# Substitutions in a minibinder against a Tephritidae acylphosphatase

The starting design is a helical minibinder of 83 residues, modelled against an acylphosphatase from Tephritidae. All structures and effects on binding described here are computed predictions, not laboratory measurements.

Target sequence: MSVELPKPRVKKVELYACEFEISARVPRELFNQFLENEINELGIRGWAQEIDDGCIKGRLEGEISKMDKLKAVLRNSPQFGSKIIGTVFGELRKIQKYTGIKFEIIC

Starting design: PSQRVKDIMTELFVAFFEDPGGMLESLKEVMKKYGVSKKEMKKIIKEQRKEDEEILKLGFSKSYKKMNKDFFNLLDKVIEEVN

Structure prediction before any mutation:
């Protein structure tokens, strides 16, 4: 056991976290299901909770490229169109690892 | 699409999500609410399906793409039953 084999080069994934807030005029259960499904499909983790009627706030953890894709999904979603009236993404901060295993909306 | 068409499609999609089994009745209610004929509604459904298919190329989830497809397939089925 004197020498370890060299490991193949592994692409390092840089992870970031930010707070976020979304305002939407869509029935709560429908929008929550949509948001959970889309965020989890992208591999973004975190949590959110409703803070006002139609306003959801929380935290996202993931790759910048995936967060950019989420922004595009929210901007272009069919049937929700102009019903997503605002999105705010806070300052990105680099993190070393995920703090959870998925994204979920906490009731 | 016009705001009227957007409102129509949003109301139909919400109805589909909440009670797909009642979709024929929901469609009739929306058509009555917005004063939309069967001919006009069929045109709206056809045009909106095409627009959604282009948007969905932007990489939406498999779940959302399936829901969108099922929604339009059900609309195509039930619109034929409207007098």
């Amino acid at each position: 056991m004197s020498v370890e084999l060299p490991k193949p080069r592994v692409k390092k994934v840089e992870l970031y976290a930010c707070e976020f807030e979304i305002s939407a005029r869509v029935p709560r259960e429908l929008f929550n299901q949509f948001l959970e499904n889309e965020i989890n499909e992208l591999g973004i983790r975190g949590w959110a909770q409703e803070i006002d009627d139609g306003c959801i706030k929380g935290r996202l953890e993931g790759e910048i490229s995936k967060m950019d894709k989420l922004k595009a999904v929210l901007r272009n979603s069919p049937q929700f169109g102009s019903k997503i009236i605002g999105t705010v993404f806070g300052e990105l901060r680099k993190i070393q690892k995920y703090t959870g295993i998925k994204f979920e909306i906490i009731c | 699409p016009s705001q009227r068409v957007k409102d129509i499609m949003t109301e139909l999609f919400v109805a589909f999500f909440e009670d797909p089994g009642g979709m024929l009745e929901s469609l009739k209610e929306v058509m009555k609410k917005y004063g939309v004929s069967k001919k006009e509604m069929k045109k709206i459904i056809k045009e909106q399906r095409k627009e959604d298919e282009e948007i969905l190329k932007l990489g939406f989830s498999k779940s959302y793409k399936k829901m969108n497809k099922d929604f339009f397939n059900l609309l195509d089925k039930v619109i034929e039953e409207v007098n």

Much of the binder gathers around the target loop running from Ser77 to Phe80. From helix 3, Asp52, Ile55 and Leu56 surround target Pro78, and Asp52 hydrogen-bonds to target Gln79. In the following binder loop, Phe60 lies against target Val73, Ser77 and Pro78, while Ser61 hydrogen-bonds to target Glu38. Tyr64 of helix 4 rests on target Phe34 and Pro78, with hydrogen bonds to the Pro78 backbone and Gln79.

Along helix 1, Asp7 forms a salt bridge with target Lys83, and Thr10 touches that lysine and hydrogen-bonds to the Gln79 backbone. Binder Phe13, Val14 and Phe17 cover a patch that includes target Pro27, Leu30 and Phe80.

## Phe60Ser/Asn68Ser

What happens when binder positions 60 and 68 both become serine?

The pair is expected to reduce affinity and is dropped. Serine cannot span the surface that Phe60 covers on target Val73, Ser77 and Pro78, whereas Asn68, on helix 4, only grazes the target. The lost ring is the likelier cause, though the mutant cannot be placed reliably.

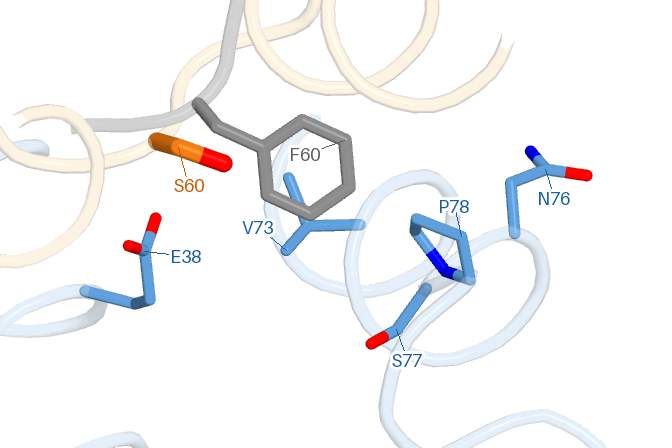
Phe60Ser near target Val73, Ser77 and Pro78, with the old side chain gray, the new one orange and target residues blue. Each close-up shows one of several predicted models, with close polar atoms joined by dashes; the text counts only contacts that most of the models share.

## Ile55Leu/Phe71Ile

How does the binder respond to two exchanges among hydrophobic residues?

The calculation disfavors them, and the starting design stays. Binder Ile55 sits against target Pro78, while Phe71, on helix 4, brushes target Gln79. Leucine keeps isoleucine's size but branches differently, so shape may matter. Without a dependable model of the complex, neither substitution can be singled out.

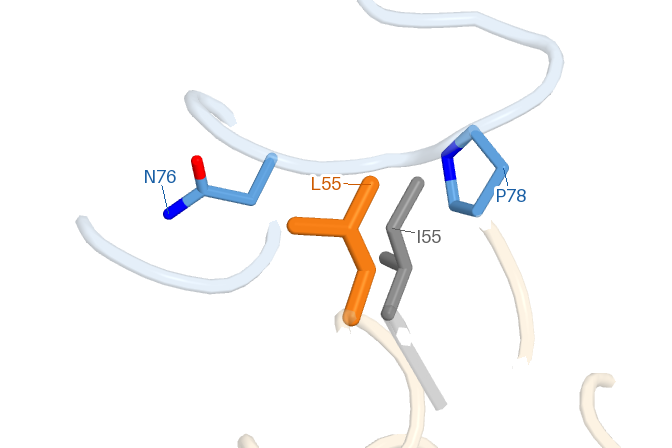
Ile55Leu beside target Asn76 and Pro78.

## Phe17Met/Asp52Leu

What comes of putting methionine in helix 1 and leucine in helix 3?

This mutant is predicted to destabilize the complex. It gives up the Phe17 ring that lies on target Glu29, Leu30 and Gln33, and leucine cannot make Asp52's hydrogen bond to target Gln79. Either loss could be responsible, and the new contacts are uncertain.

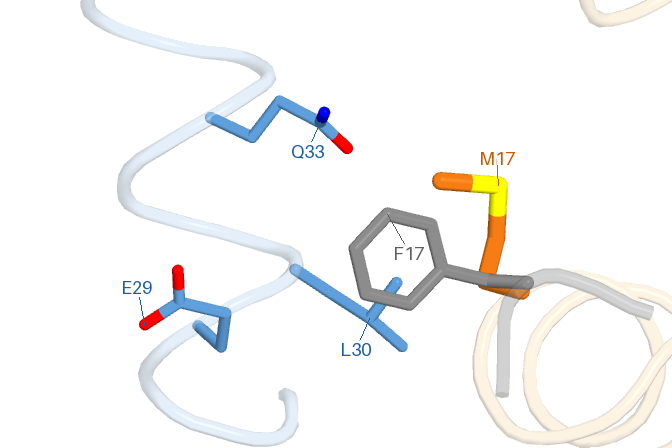
Phe17Met with target Glu29, Leu30 and Gln33.

## Phe60Ser

What does serine at binder position 60 do by itself?

The modelled interaction gets weaker, and no convincing arrangement emerges. Removing the ring is therefore enough, without any change at position 68. The binder loop probably needs a large nonpolar group to shield target Val73 and Pro78 from water.

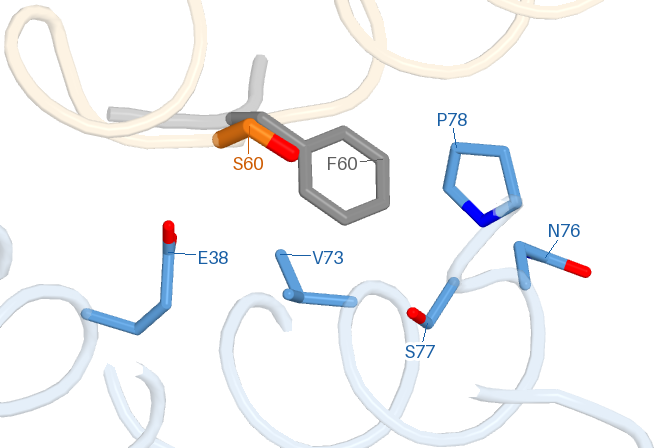
Phe60Ser facing target Val73, Asn76, Ser77 and Pro78.

## Val14Ser/Phe60Ser

And if Val14Ser accompanies Phe60Ser?

The combination is predicted to be harmful relative to the starting design. Binder Val14 normally meets target Pro27, a nonpolar contact that serine is poorly suited to make. The mutant's placement is unresolved, and because Phe60Ser is disfavored alone, any added cost at position 14 is unknown.

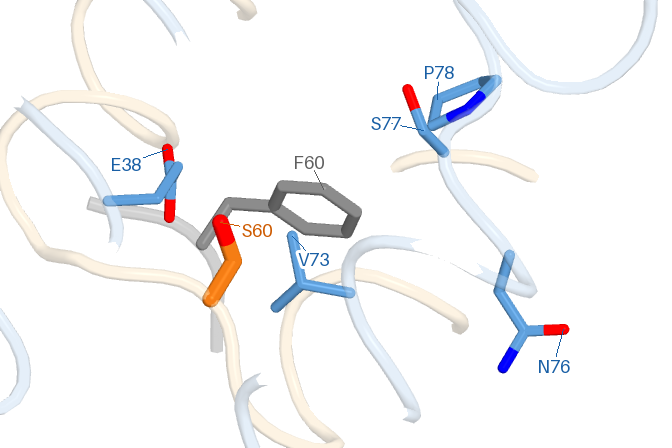
The Phe60Ser half of the pair, near target Glu38, Val73 and Pro78.

## Tyr64Ile/Met67Phe

How does helix 4 fare with a ring removed at 64 and another added at 67?

Affinity is expected to fall. Isoleucine lacks both the flat face that Tyr64 offers target Phe34 and Pro78 and the hydroxyl for hydrogen bonding to the target loop. Binder Met67 only skims target Gln33, and the prediction is too uncertain to show where phenylalanine goes.

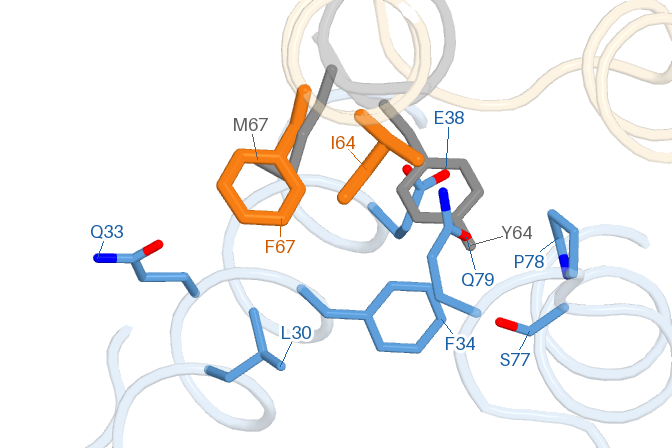
Tyr64Ile/Met67Phe among target Gln33, Phe34, Pro78 and Gln79.

## Ile55Tyr/Leu58Val

What follows from a larger residue at 55 and a smaller one at 58?

These helix 3 substitutions are disfavored by the calculation. Binder Ile55 leans on target Pro78, while Leu58 has no lasting contact with the target. Tyrosine might crowd the proline, or valine, a poorer helix former than leucine, might unsettle the helix. No trustworthy structure is available to decide.

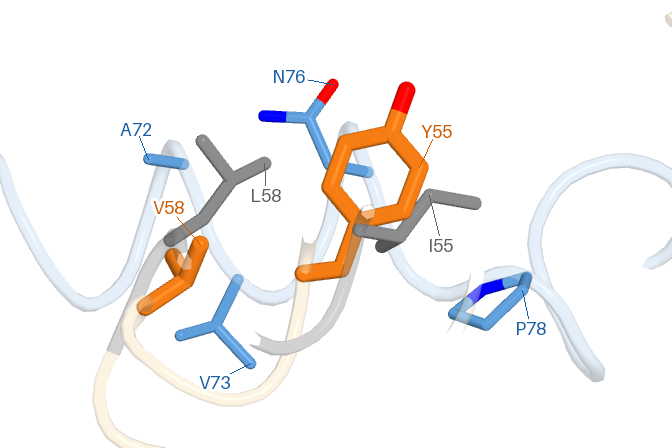
Ile55Tyr/Leu58Val with target Ala72, Val73, Asn76 and Pro78.

## Gln3Arg/Phe17Leu

What is the effect of arginine and leucine at opposite ends of helix 1?

Together they are predicted to destabilize the complex, leaving its geometry in doubt. Binder Gln3 hardly reaches target Ser82, whereas Phe17 covers target Glu29, Leu30 and Gln33. Leucine may cover that helical surface less well, although its effect is not separated from the arginine's.

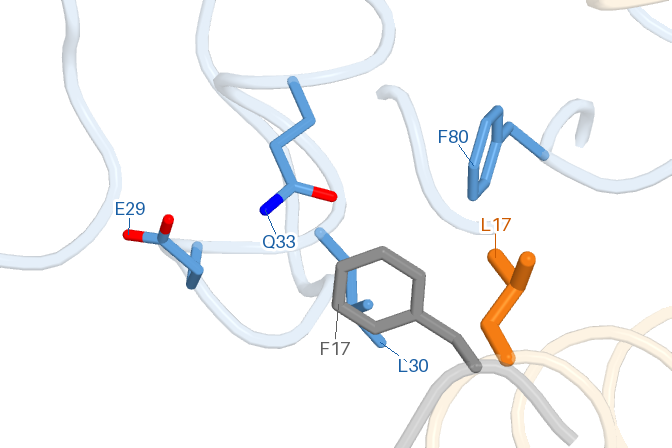
Phe17Leu next to target Glu29, Leu30, Gln33 and Phe80.

## Lys6Arg

Does it matter which positive side chain occupies binder position 6?

The exchange is predicted to be harmless, but brings no gain and is not kept. Lys6, on helix 1, makes no persistent target contact, and arginine preserves its charge. That fits a neutral result, though this mutant also lacks a reliable placement.

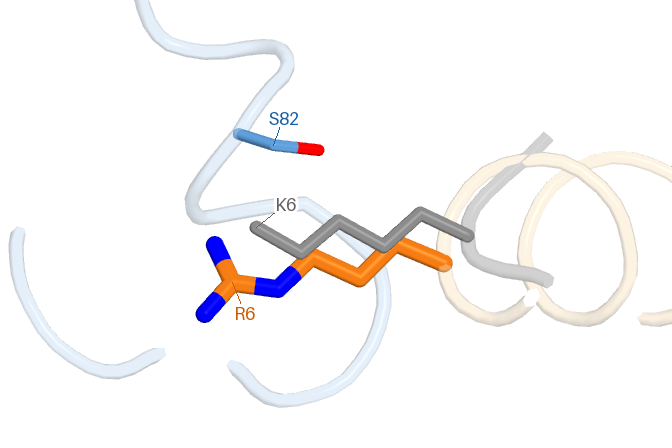
Lys6Arg near target Ser82.

## Tyr64Ile

How does isoleucine at binder position 64 behave alone?

It is expected to reduce affinity even with Met67 intact. The new contacts cannot be read with confidence, but a short, branched side chain probably cannot bridge target Phe34 and Pro78 as tyrosine does. Ring and hydroxyl vanish together, so this mutant does not distinguish their roles.

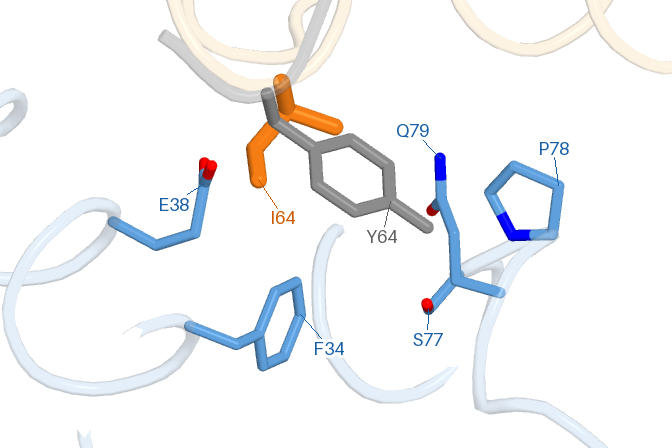
Tyr64Ile with target Phe34, Ser77, Pro78 and Gln79.

## Phe13Asn

What if a small amide replaces the ring at binder position 13?

The modelled interaction weakens. Phe13 reaches from helix 1 to target Leu30, Gln79 and Phe80, a largely hydrophobic site. Asparagine would presumably leave space unfilled and be costly to take out of water, though no firm model of the mutant complex confirms this.

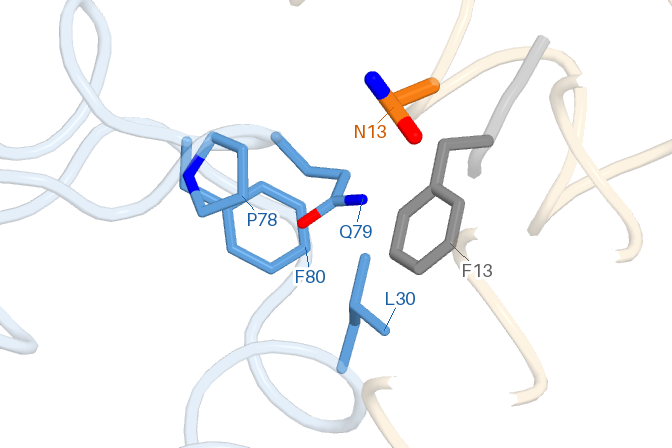
Phe13Asn beside target Leu30, Gln79 and Phe80.

## Phe13Trp/Phe72Ala

What about tryptophan at 13, together with alanine at 72?

Predicted affinity is about unchanged, and the starting design remains the best design so far. Tryptophan may preserve aromatic contact with target Leu30 and Phe80, although its position is uncertain. Binder Phe72, on helix 4, scarcely meets target Gln79, so trimming it may cost the interface little.

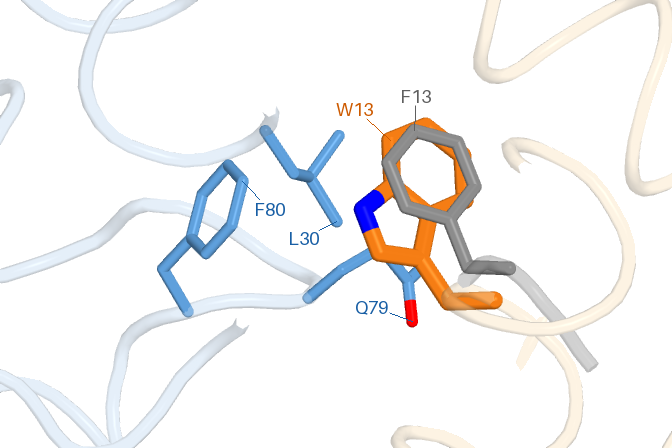
Phe13Trp with target Leu30, Gln79 and Phe80.

## Phe72Ile

How does isoleucine compare with phenylalanine at binder position 72?

The calculation has no real preference, so Phe72 stays. Its faint contact with target Gln79 disappears in the mutant. Meanwhile binder Asn68 gains a hydrogen bond to Gln79, Phe71 settles against it, and Asp52 loses its bond to it. These shifts may roughly cancel.

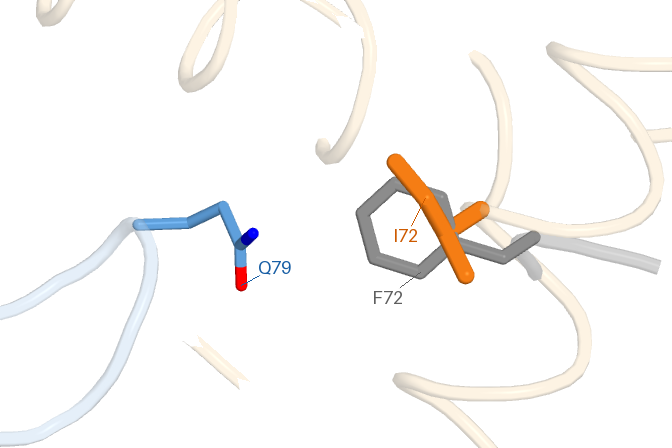
Phe72Ile and target Gln79.

## Asp52Asn/Met67Gln

What happens when binder positions 52 and 67 both carry amides?

The pair is expected to enhance affinity greatly, and this mutant becomes the best design so far. Gln67 hydrogen-bonds to target Gln33, which methionine only brushed. Asn52 stays against target Pro78 but gives up aspartate's hydrogen bond to target Gln79, which now bonds to binder Asn68.

A polar partner for Gln33 and the removal of a charge beside the nonpolar proline are both plausible benefits. This mutant alone cannot divide the credit.

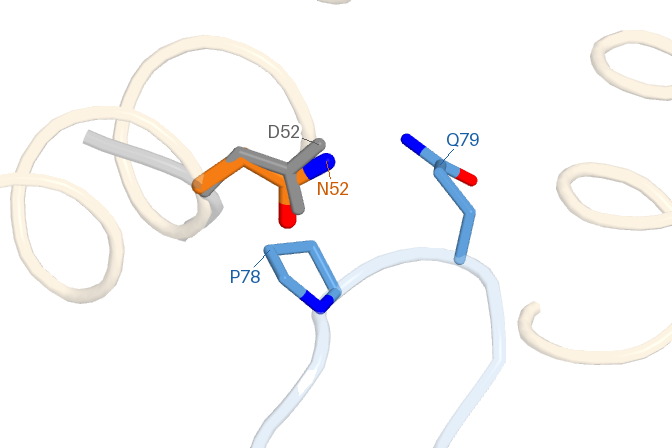
Asp52Asn beside target Pro78 and Gln79.

## Asn52Asp

What if aspartate returns to position 52 while Gln67 remains?

The reversal is predicted to be harmful, so Asn52 is retained. Asp52 recovers its hydrogen bond to target Gln79, and binder Asn68 loses its own. This isolates a contribution from asparagine. A neutral amide may be easier to bury against target Pro78, or may leave Gln79 free for a more useful partner.

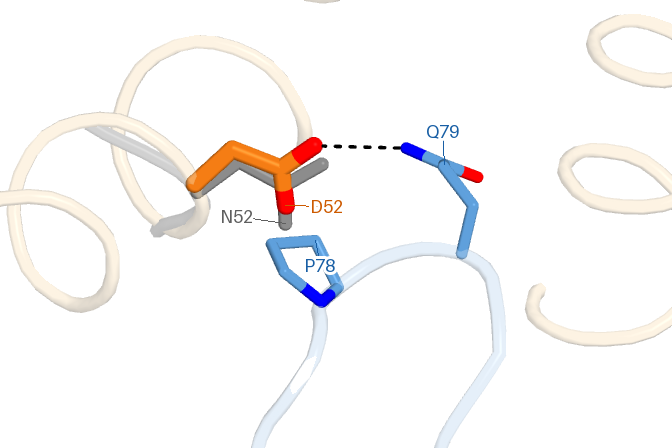
Asn52Asp with target Pro78 and Gln79.

## Thr10Phe

How does helix 1 take to phenylalanine in place of threonine?

The modelled interaction gets much stronger, and Phe10 joins Asn52 and Gln67 in the best design so far. Threonine's hydrogen bond to the target Gln79 backbone is lost, but the ring keeps contact with target Lys83 and reaches target Val26. Binder Tyr64 also picks up a hydrogen bond to Gln79.

Covering the valine and the hydrocarbon part of the lysine probably repays the lost bond, and may help seat the rest of the interface.

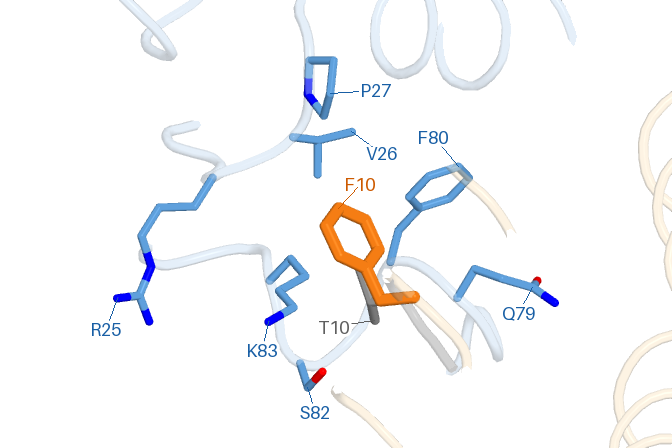
Thr10Phe among target Val26, Pro27, Gln79, Phe80 and Lys83.

## Gln3Arg/Tyr64Phe

What results from arginine at 3 and removal of the hydroxyl at 64?

The pair is predicted to be harmless but no improvement, and is not carried forward. Neither residue at binder position 3 holds a target contact. Phe64 loses tyrosine's hydrogen bonds to target Ser77 and Gln79 yet still lies against target Phe34, Pro78 and Phe80. Binder Phe60 trades contact with target Asn76 for Phe34.

Set beside Tyr64Ile, which was made in the starting design, this suggests that the ring matters more than the hydroxyl.

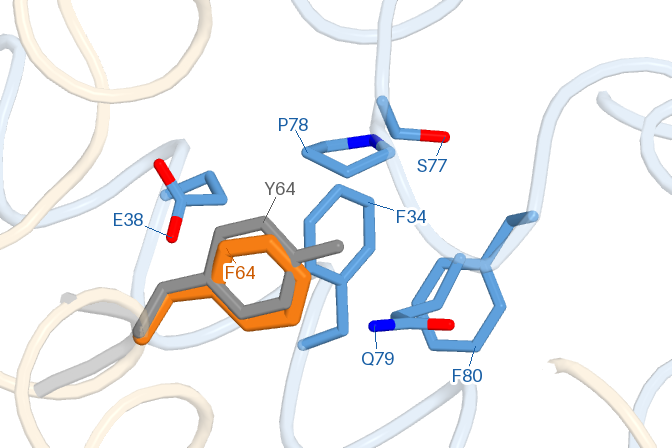
Tyr64Phe with target Phe34, Ser77, Pro78, Gln79 and Phe80.

## Phe17Trp/Gln67Phe

How does the binder fare with tryptophan at 17 and phenylalanine at 67?

The calculation strongly disfavors this mutant, and it is set aside. Trp17 keeps the contacts with target Glu29 and Leu30 and hydrogen-bonds to target Gln33, while Phe67 loses glutamine's bond to Gln33 and finds no steady partner.

Elsewhere, binder Phe13 leaves target Leu30, binder Phe60 leaves target Asn76, and binder Tyr64 loses its bond to the target Gln79 backbone. The added bulk may disturb the overall fit, but neither substitution can be blamed alone.

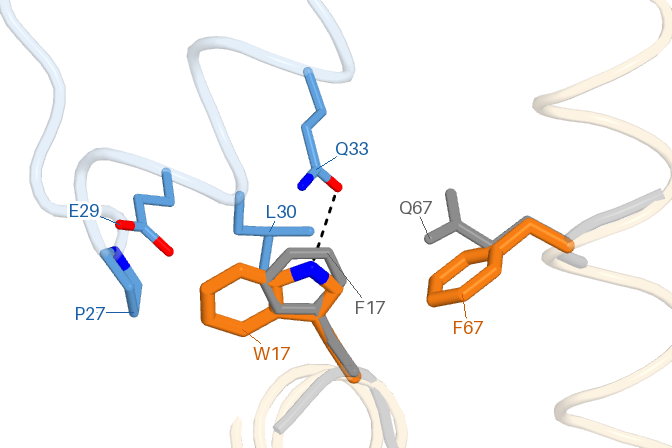
Phe17Trp/Gln67Phe near target Pro27, Glu29, Leu30 and Gln33.

## Thr10Phe/Asp52Asn/Met67Gln

The best design overall carries these three substitutions. It is predicted to bind far better than the starting design, and its interface is modelled with confidence.

Final sequence: PSQRVKDIMFELFVAFFEDPGGMLESLKEVMKKYGVSKKEMKKIIKEQRKENEEILKLGFSKSYKKQNKDFFNLLDKVIEEVN

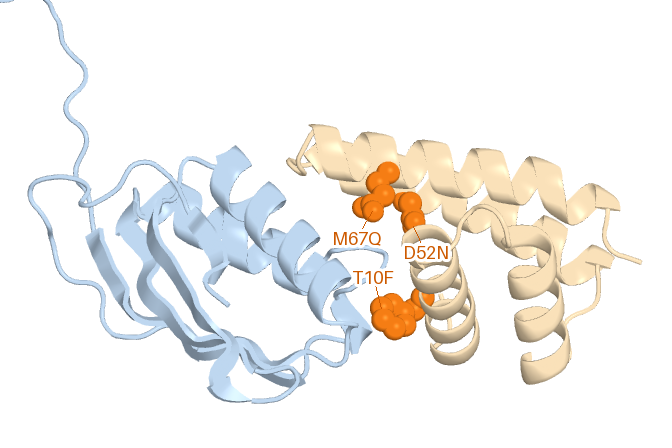
The whole final complex, with the target pale blue, the binder pale orange and side chains that differ from the start as orange spheres.

What does this target want from a binder?

The predictions favor aromatic side chains around the target's Ser77 to Phe80 loop and its neighboring surfaces. Binder Phe10 covers target Val26 and Lys83, Phe13 meets target Leu30 and Phe80, Phe60 lies on target Val73, and Tyr64 spans target Phe34 and Pro78. Tryptophan at 13 and phenylalanine at 64 appear tolerated, though each is seen only in a pair.

Beside target Pro78, the calculation prefers neutral asparagine to aspartate at binder position 52, alongside nonpolar Ile55 and Leu56. Polar contacts complete the modelled interface: binder Asp7, Ser61, Ser63 and Gln67 pair with target Lys83, Glu38, Asn37 and Gln33, respectively, although their individual worth is not established.

The predictions argue against small polar residues at binder positions 13 and 60, isoleucine at 64 and aspartate at 52. Less directly, since the evidence comes from pairs, they favor keeping Phe17 and Ile55 and avoiding phenylalanine at 67.